# Side-chain replacements in a minibinder against a QLRG family DNA packaging protein

A phenylalanine in a loop near the C-terminus marked the binding site on the target, the bacteriophage QLRG family DNA packaging protein of Pseudobacteroides cellulosolvens. The starting 88-residue minibinder met it with helices 3 and 4. All structures and binding outcomes described here were computed, and none was tested experimentally.

Target sequence: MTNSEILSTVKLLLDISDTSQDAIINYYISALQRRIVNICCLSSFPTELSDLVVDIIVRKIQDDRIDGLDSVNMGDTNIKIKSSKDSKNIIGYLEENMSELQNFQYTEVI

Starting binder: MSKVSKKLKEEIKKINMPAEVNQAAVETLEKAEKTKLELTVEEMKELLKEYFKRYIKNNKVSPKEEKLLKMQYALLVLLAKAIKKKLQ

Modelled complex:
């Protein structure tokens, strides 16, 4: 996928029809692609990982939408947790989307 | 179907600066292929996991380096899976 296709796919999955989020989504695309290239020491971003980039961005934005909402039981004003987190950044979401990290940990005894 | 290992090695070889760890991971896969005609993605995953575990143990890497090496492993596995899906 090209970066333009990644942007369009993210907007489709998030039901975004305008350009108000384009700048932040494009920033996320660039940040993730550079990080993946750097971790794997590649010369360029492998387009085979474009779906991973889409999934991470969709997850980040969905979580931001949820964090901005009140709880389901709306009678209690002291539970409005709109900024419960310190900006878990897009790179932190990359780590959460790598389930293979969990498979690594259990064989070290010493 | 396709030879996911060959494509994965091609992507790793495009590295502009030598990443000695990634190059040694390619060599680990190549050695296994001398005894078996074609590796599955699960076989490649296990070989890479064992290589990275031995590297971390033998080189006394810092906790930060260990985290980075584990992330490299995970991304290489995800890349192998994505290549397999694309070539189907």

Each variant was made from, and compared with, the best design so far. Residues belong to the binder unless assigned to the target.

## I12L and L75M

I12 in helix 1 grazed target L42, and L75 in helix 4 lay against target I36, I39, C40 and M98. The variant behaved as a compromised binder in the prediction and was discarded. No reliable pose emerged; methionine may have fitted the hydrophobic patch less well, but neither replacement was isolated.

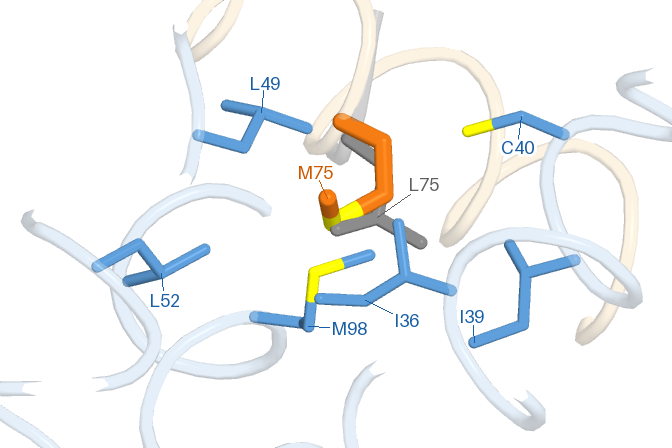
L75M near target I36, I39, C40 and M98, with the old side chain gray, the new one orange and target residues blue. Throughout, dashed lines are the polar contacts of just the one model drawn; the description keeps to bonds found in a majority of the models.

## K7R, K67V and A74V

K7 in helix 1 brushed target E48. In helix 4, K67 formed a salt bridge with target E95, and A74 touched target M98, E100 and L101. The variant was dropped, being predicted to bind worse. It could not be placed confidently, perhaps reflecting the lost charge or crowding by the branched valine.

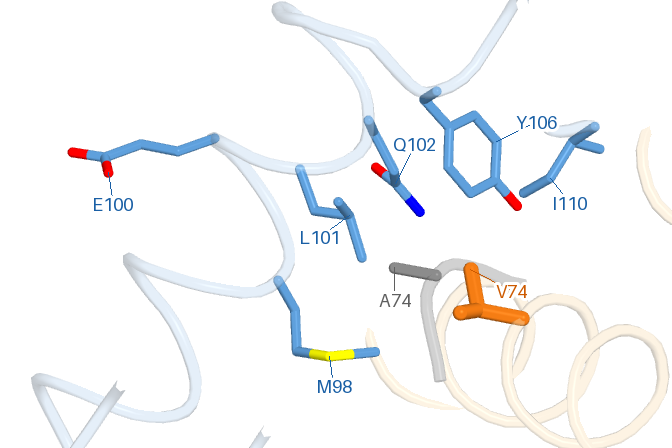
A74V near target M98, E100 and L101.

## I15M, K49R and M71N

Loop residue I15 contacted target C41 and L42, K49 in helix 3 met target F104, and M71 in helix 4 touched target I39, M98 and L101. Predicted affinity came out ahead, and the replacements were kept. R49 hydrogen-bonded to the target F104 backbone, and N71 to target Q102 and the I39 backbone, while M15 retained target L42. These bonds plausibly outweighed the lost hydrophobic packing.

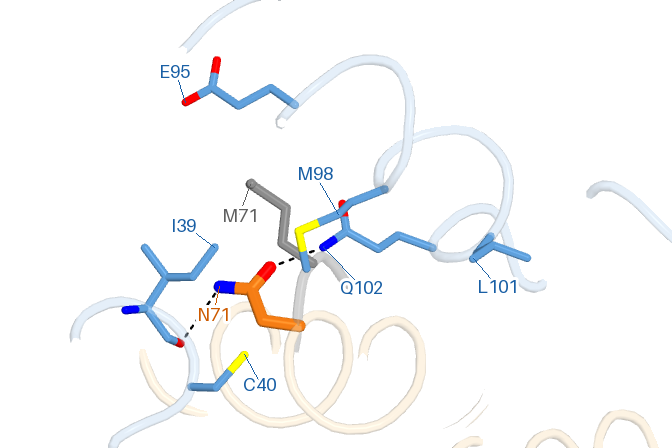
M71N near target I39, M98 and Q102.

## M15L, R49K and A74P

M15 touched target L42, R49 bonded to the target F104 backbone, and A74 met target M98 and L101. The variant was predicted to bind far more loosely and was rejected. Its pose was unresolved. Proline, which interrupts helical hydrogen bonding, was the likeliest cause.

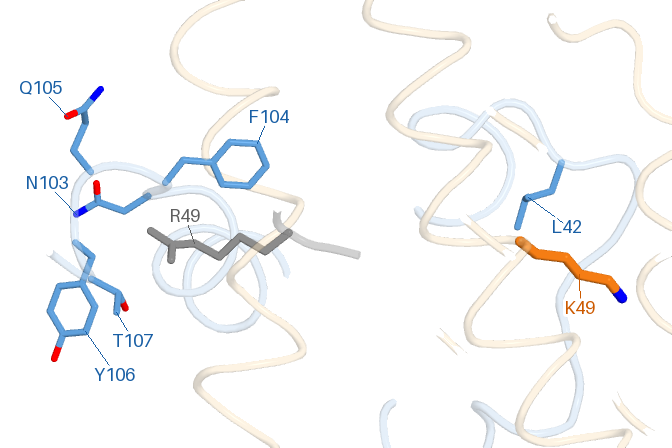
R49K near target F104 and Y106, with the variant overlaid on the earlier pose.

## K7R, N71A and L75Q

K7 paired with target E48, N71 bonded to target I39 and Q102, and L75 rested against target C40, L42 and L49. Modelling gave a severely compromised binder, which was set aside. No dependable pose was found, probably because alanine removed hydrogen bonds while glutamine brought polarity into a hydrophobic patch.

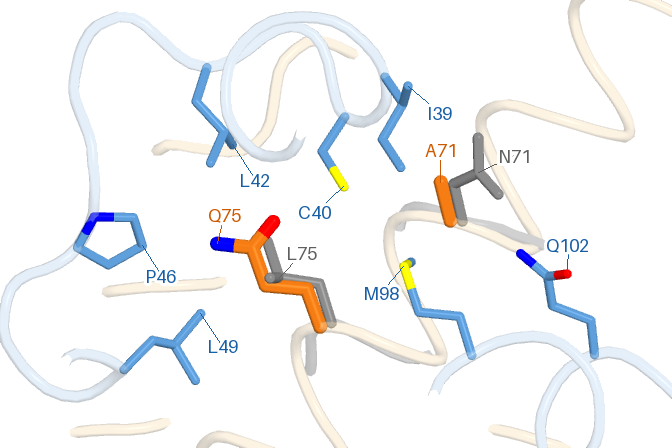
L75Q and N71A near target I39, C40, L42 and Q102, overlaid on the earlier pose.

## M17F, F52V and K70T

Loop residue M17 grazed target C41. F52 in helix 3 and K70 in helix 4 flanked target F104, with K70 also reaching target Q102. The variant was dropped for much worse predicted binding. It lacked a credible pose; the shorter side chains may have left the target's ring poorly covered.

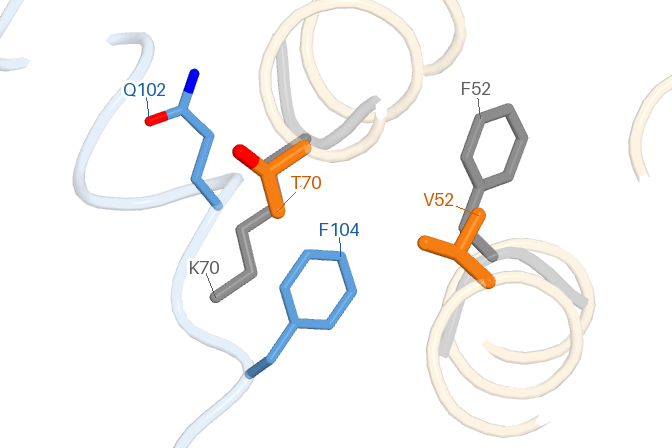
K70T and F52V near target Q102 and F104.

## L68F, K70E and Q72E

Along helix 4, L68 touched target C40 and C41, K70 met target Q102 and F104, and Q72 bonded to the target C40 backbone. Computed affinity came out far behind, and nothing was retained. With no settled pose, added negative charge near an acidic target and the bulk of F68 both remained possible causes.

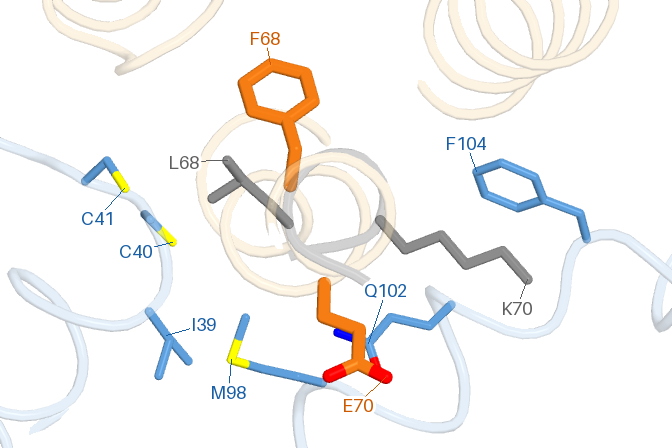
L68F and K70E near target C40, C41, Q102 and F104, overlaid on the earlier pose.

## K53R and K81R

K53 in helix 3 lay against target F104, whereas K81 in helix 4 had no consistent partner. The variant was predicted to bind more tightly and was carried forward. R53 kept its contact, R81 brushed target L101, and N16 gained a backbone hydrogen bond with target C41, though K86 lost its salt bridge to target E48. These changes did not clearly explain the gain.

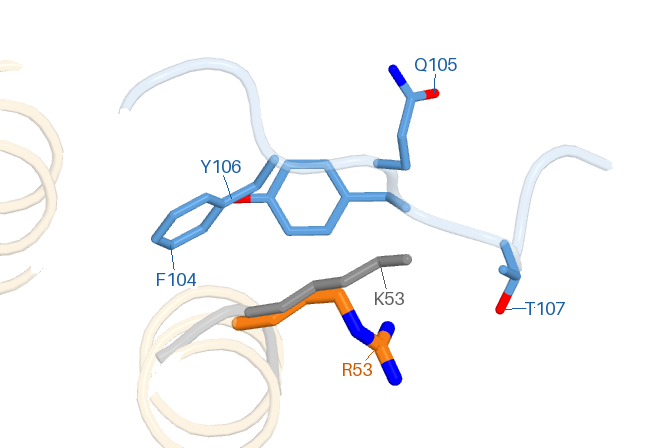
K53R near target F104 and Y106.

## K7R, K14Q and K85R

In helix 1, K7 formed a salt bridge with target E48 and K14 grazed target S43; K85 in helix 4 brushed target D55. The variant behaved as an improved binder in the model and was adopted. R7 preserved the bridge, Q14 stayed marginal and R85 had no lasting contact. E11 no longer sat close to target E48, so reduced repulsion may have helped.

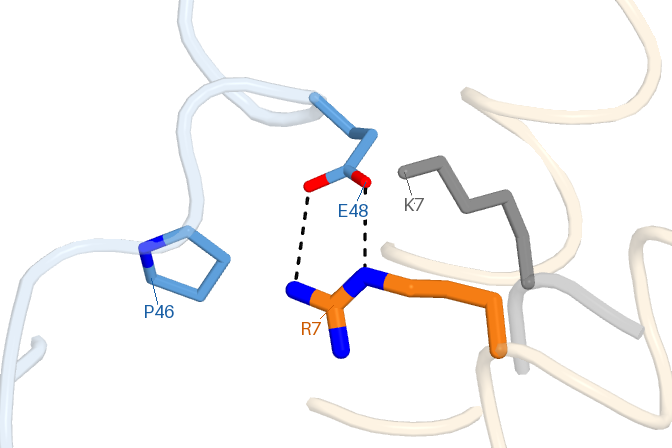
K7R near target P46 and E48.

## N22R, K67Q and K86Q

N22 in helix 2 and K67 lacked stable contacts, while K86, late in helix 4, skimmed target T47, E48 and D51. The variant was kept, with better predicted binding. Q86 hydrogen-bonded to the target E48 backbone and R49 gained packing against target Y106, either of which may have contributed. Q67 only grazed target Q102, and R22 remained unengaged.

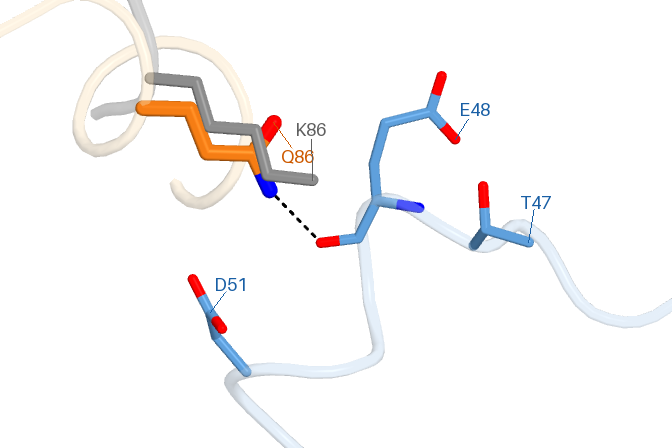
K86Q near target T47, E48 and D51.

## K6R and K70R

K6 in helix 1 had no regular partner, and K70 rested on target Q102 and F104. Predicted affinity came out ahead, and both replacements were retained. R70 kept that packing and bonded to the target Q102 backbone, E46 reached target Y106, and R6 stayed free. Arginine's ability to donate hydrogen bonds to backbone carbonyls offered a likely explanation.

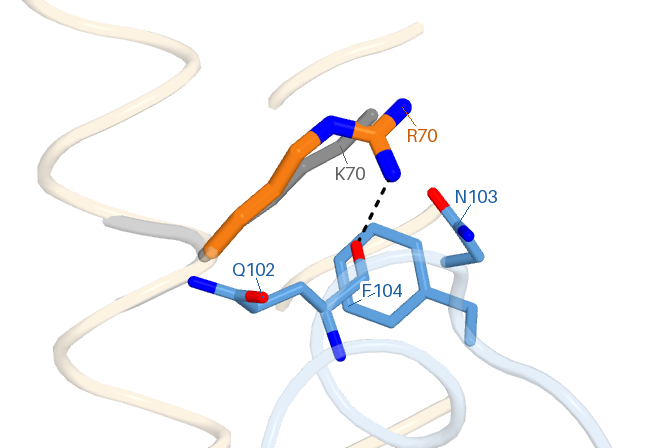
K70R near target Q102, N103 and F104.

## R53E, Q72H and L79M

R53 touched target F104, Q72 bonded to the target C40 backbone, and L79 in helix 4 met target E48. The variant was modelled as binding far more loosely and was discarded. E53 and H72 preserved their contacts, while M79 moved to target P46 and L49. However, R49 lost its backbone bond and E11 again approached target E48, suggesting indirect and electrostatic costs.

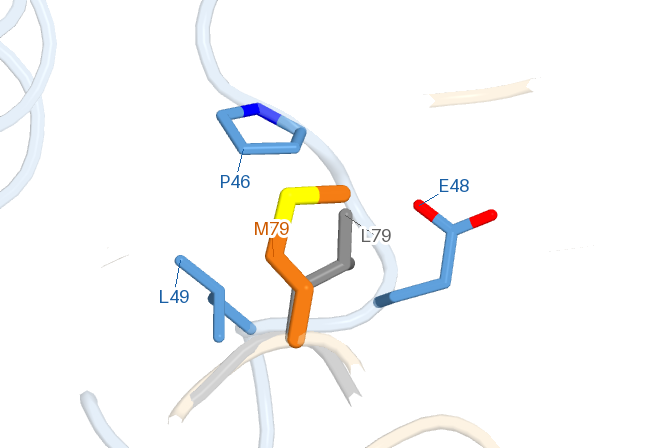
L79M near target P46, E48 and L49.

## R49E and L78F

R49 engaged target F104 and Y106, and L78 in helix 4 lay against target L101. The variant behaved as a badly compromised binder in the prediction and was rejected. No trustworthy pose resulted. Glutamate could not donate arginine's hydrogen bond, and phenylalanine may have crowded the interface.

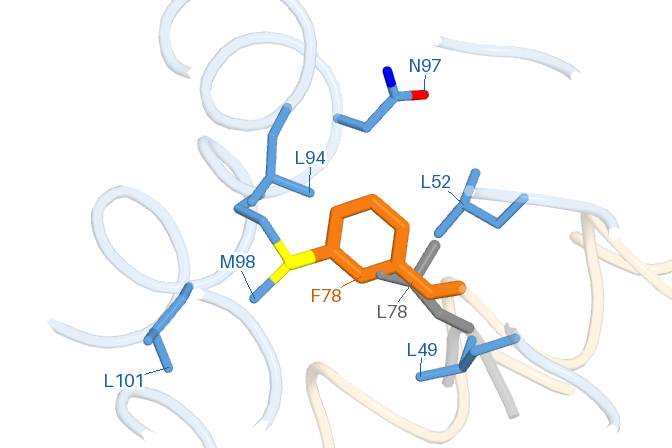
L78F near target L52, M98 and L101.

## I83R and Q86M

In helix 4, I83 touched target E48 and Q86 bonded to its backbone. The variant was dropped, with far worse computed binding. The pose shifted: R83 bonded to the target E48 backbone and paired with target D51, while M86 met target D51 and V54. These gains apparently failed to offset R7 losing target E48 and M15 losing target L42.

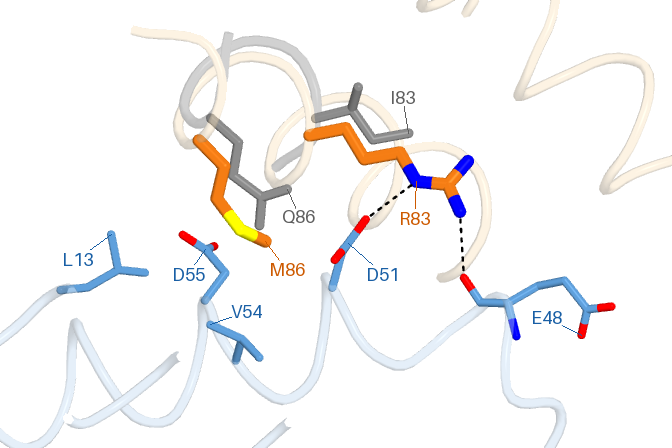
Q86M and I83R near target E48, D51 and V54, with the old binder overlaid on the new pose.

## K45N, I56D and V77S

In helix 3, K45 skimmed target L101 and Q105 through T107, and I56 met target F104; V77 in helix 4 touched target L101. Predicted affinity came out far behind, and the variant was abandoned. Its placement was uncertain, plausibly because polar side chains now faced two hydrophobic target residues.

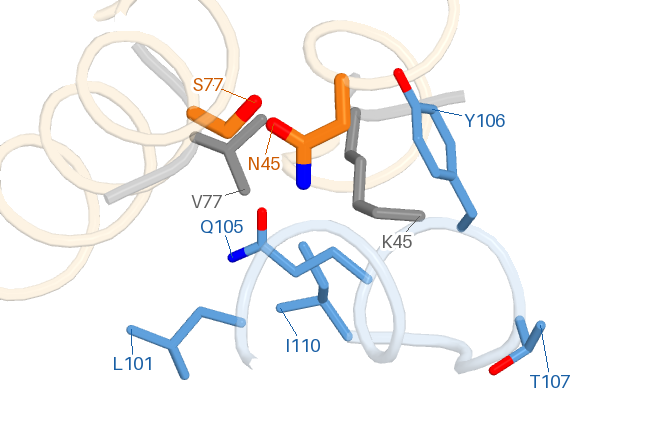
K45N and V77S near target L101, Q105 and Y106.

## E11M, N16D and A74W

E11 in helix 1 grazed target L42 and P46, loop residue N16 brushed target C41, and A74 touched target L101. The variant was predicted to bind much more loosely and was not kept. M11 met target E48, and D16 remained peripheral. W74 packed widely, including against target I36, L52 and L94, and bonded to target N97. Its bulk may have displaced other contacts, since R7, M15 and E46 all lost packing.

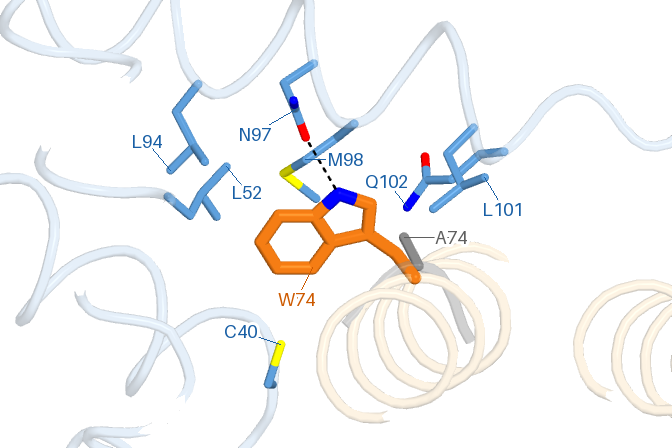
A74W near target L52, L94, N97 and L101.

## E11Q and K34R

E11 lightly touched target L42 and P46, and K34 in helix 2 had no persistent contact. The variant behaved in the model as roughly equivalent to the best design so far, which stayed in place. Contacts were unchanged, consistent with both positions being peripheral.

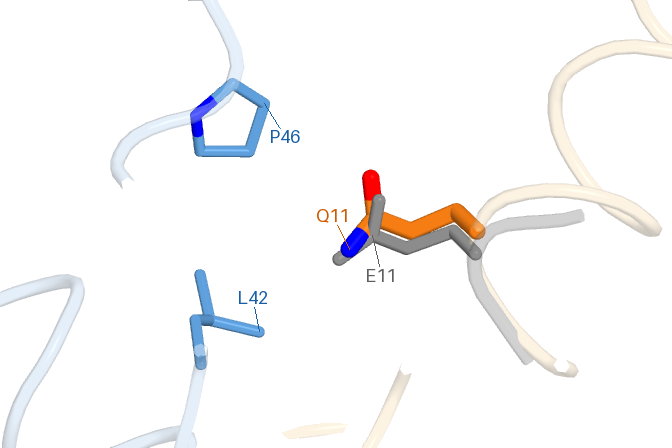
E11Q near target L42 and P46.

## R53W, Q72Y and Y73M

R53 met target F104, Q72 bonded to the target C40 backbone, and Y73 in helix 4 touched target L101 and F104. The variant was dropped for worse predicted binding. W53 spread over target F104 through Y106 and bonded to the latter's backbone, Y72 touched target C40 and L42, and M73 kept only target F104. Loss of the backbone bonds from binder positions 49 and 72 may have outweighed these additions.

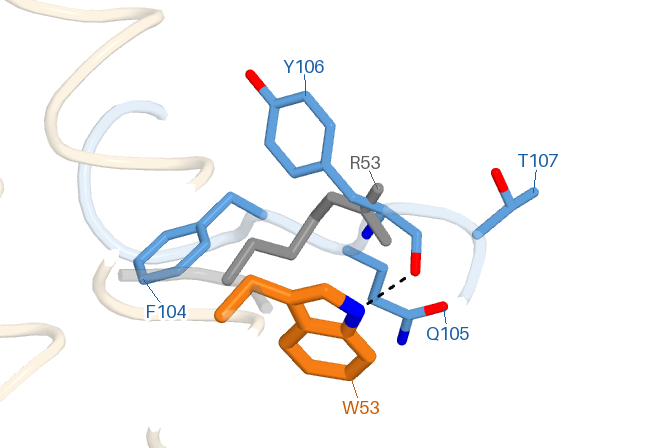
R53W near target F104, Q105 and Y106.

## The combined replacements

The best design overall was the K6R and K70R variant, which also carried K7R, K14Q, I15M, N22R, K49R, K53R, K67Q, M71N, K81R, K85R and K86Q. It had a confidently modelled interface and was predicted to bind far better than the start.

Final binder: MSKVSRRLKEEIKQMNMPAEVRQAAVETLEKAEKTKLELTVEEMKELLREYFRRYIKNNKVSPKEEQLLRNQYALLVLLARAIKRQLQ

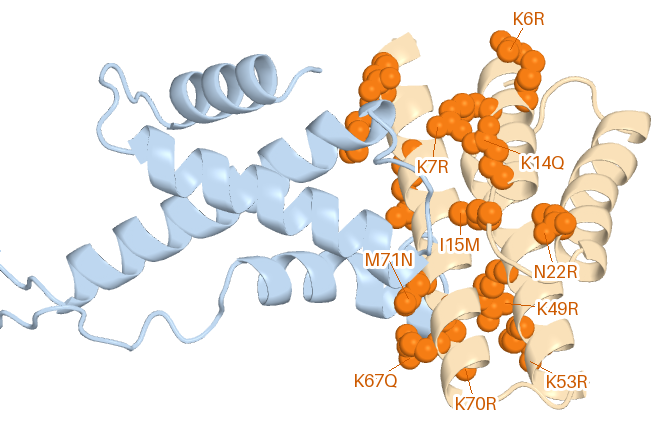
The final complex, with the target pale blue, the binder pale orange and side chains differing from the start as orange spheres.

The predictions favored surrounding target F104 with hydrophobic F52, I56 and Y73 and the long arginines at 49, 53 and 70. They also favored side chains that hydrogen-bonded to the target backbone: R49 to target F104, R70 to target Q102, N71 to target I39, Q72 to target C40 and Q86 to target E48. Aliphatic M15, L68 and L75 covered the target's C40 to L42 segment, while a small A74, with V77 and L78, met target L101. Positively charged R7, supported by L79 and I83, engaged target E48.

The predictions disfavored variants with new acidic residues at the interface, polar replacements at hydrophobic contacts, or proline or larger residues at 74. Added contacts did not help when they cost several established ones. Because replacements were always tested in groups, these preferences for individual positions remained inferences.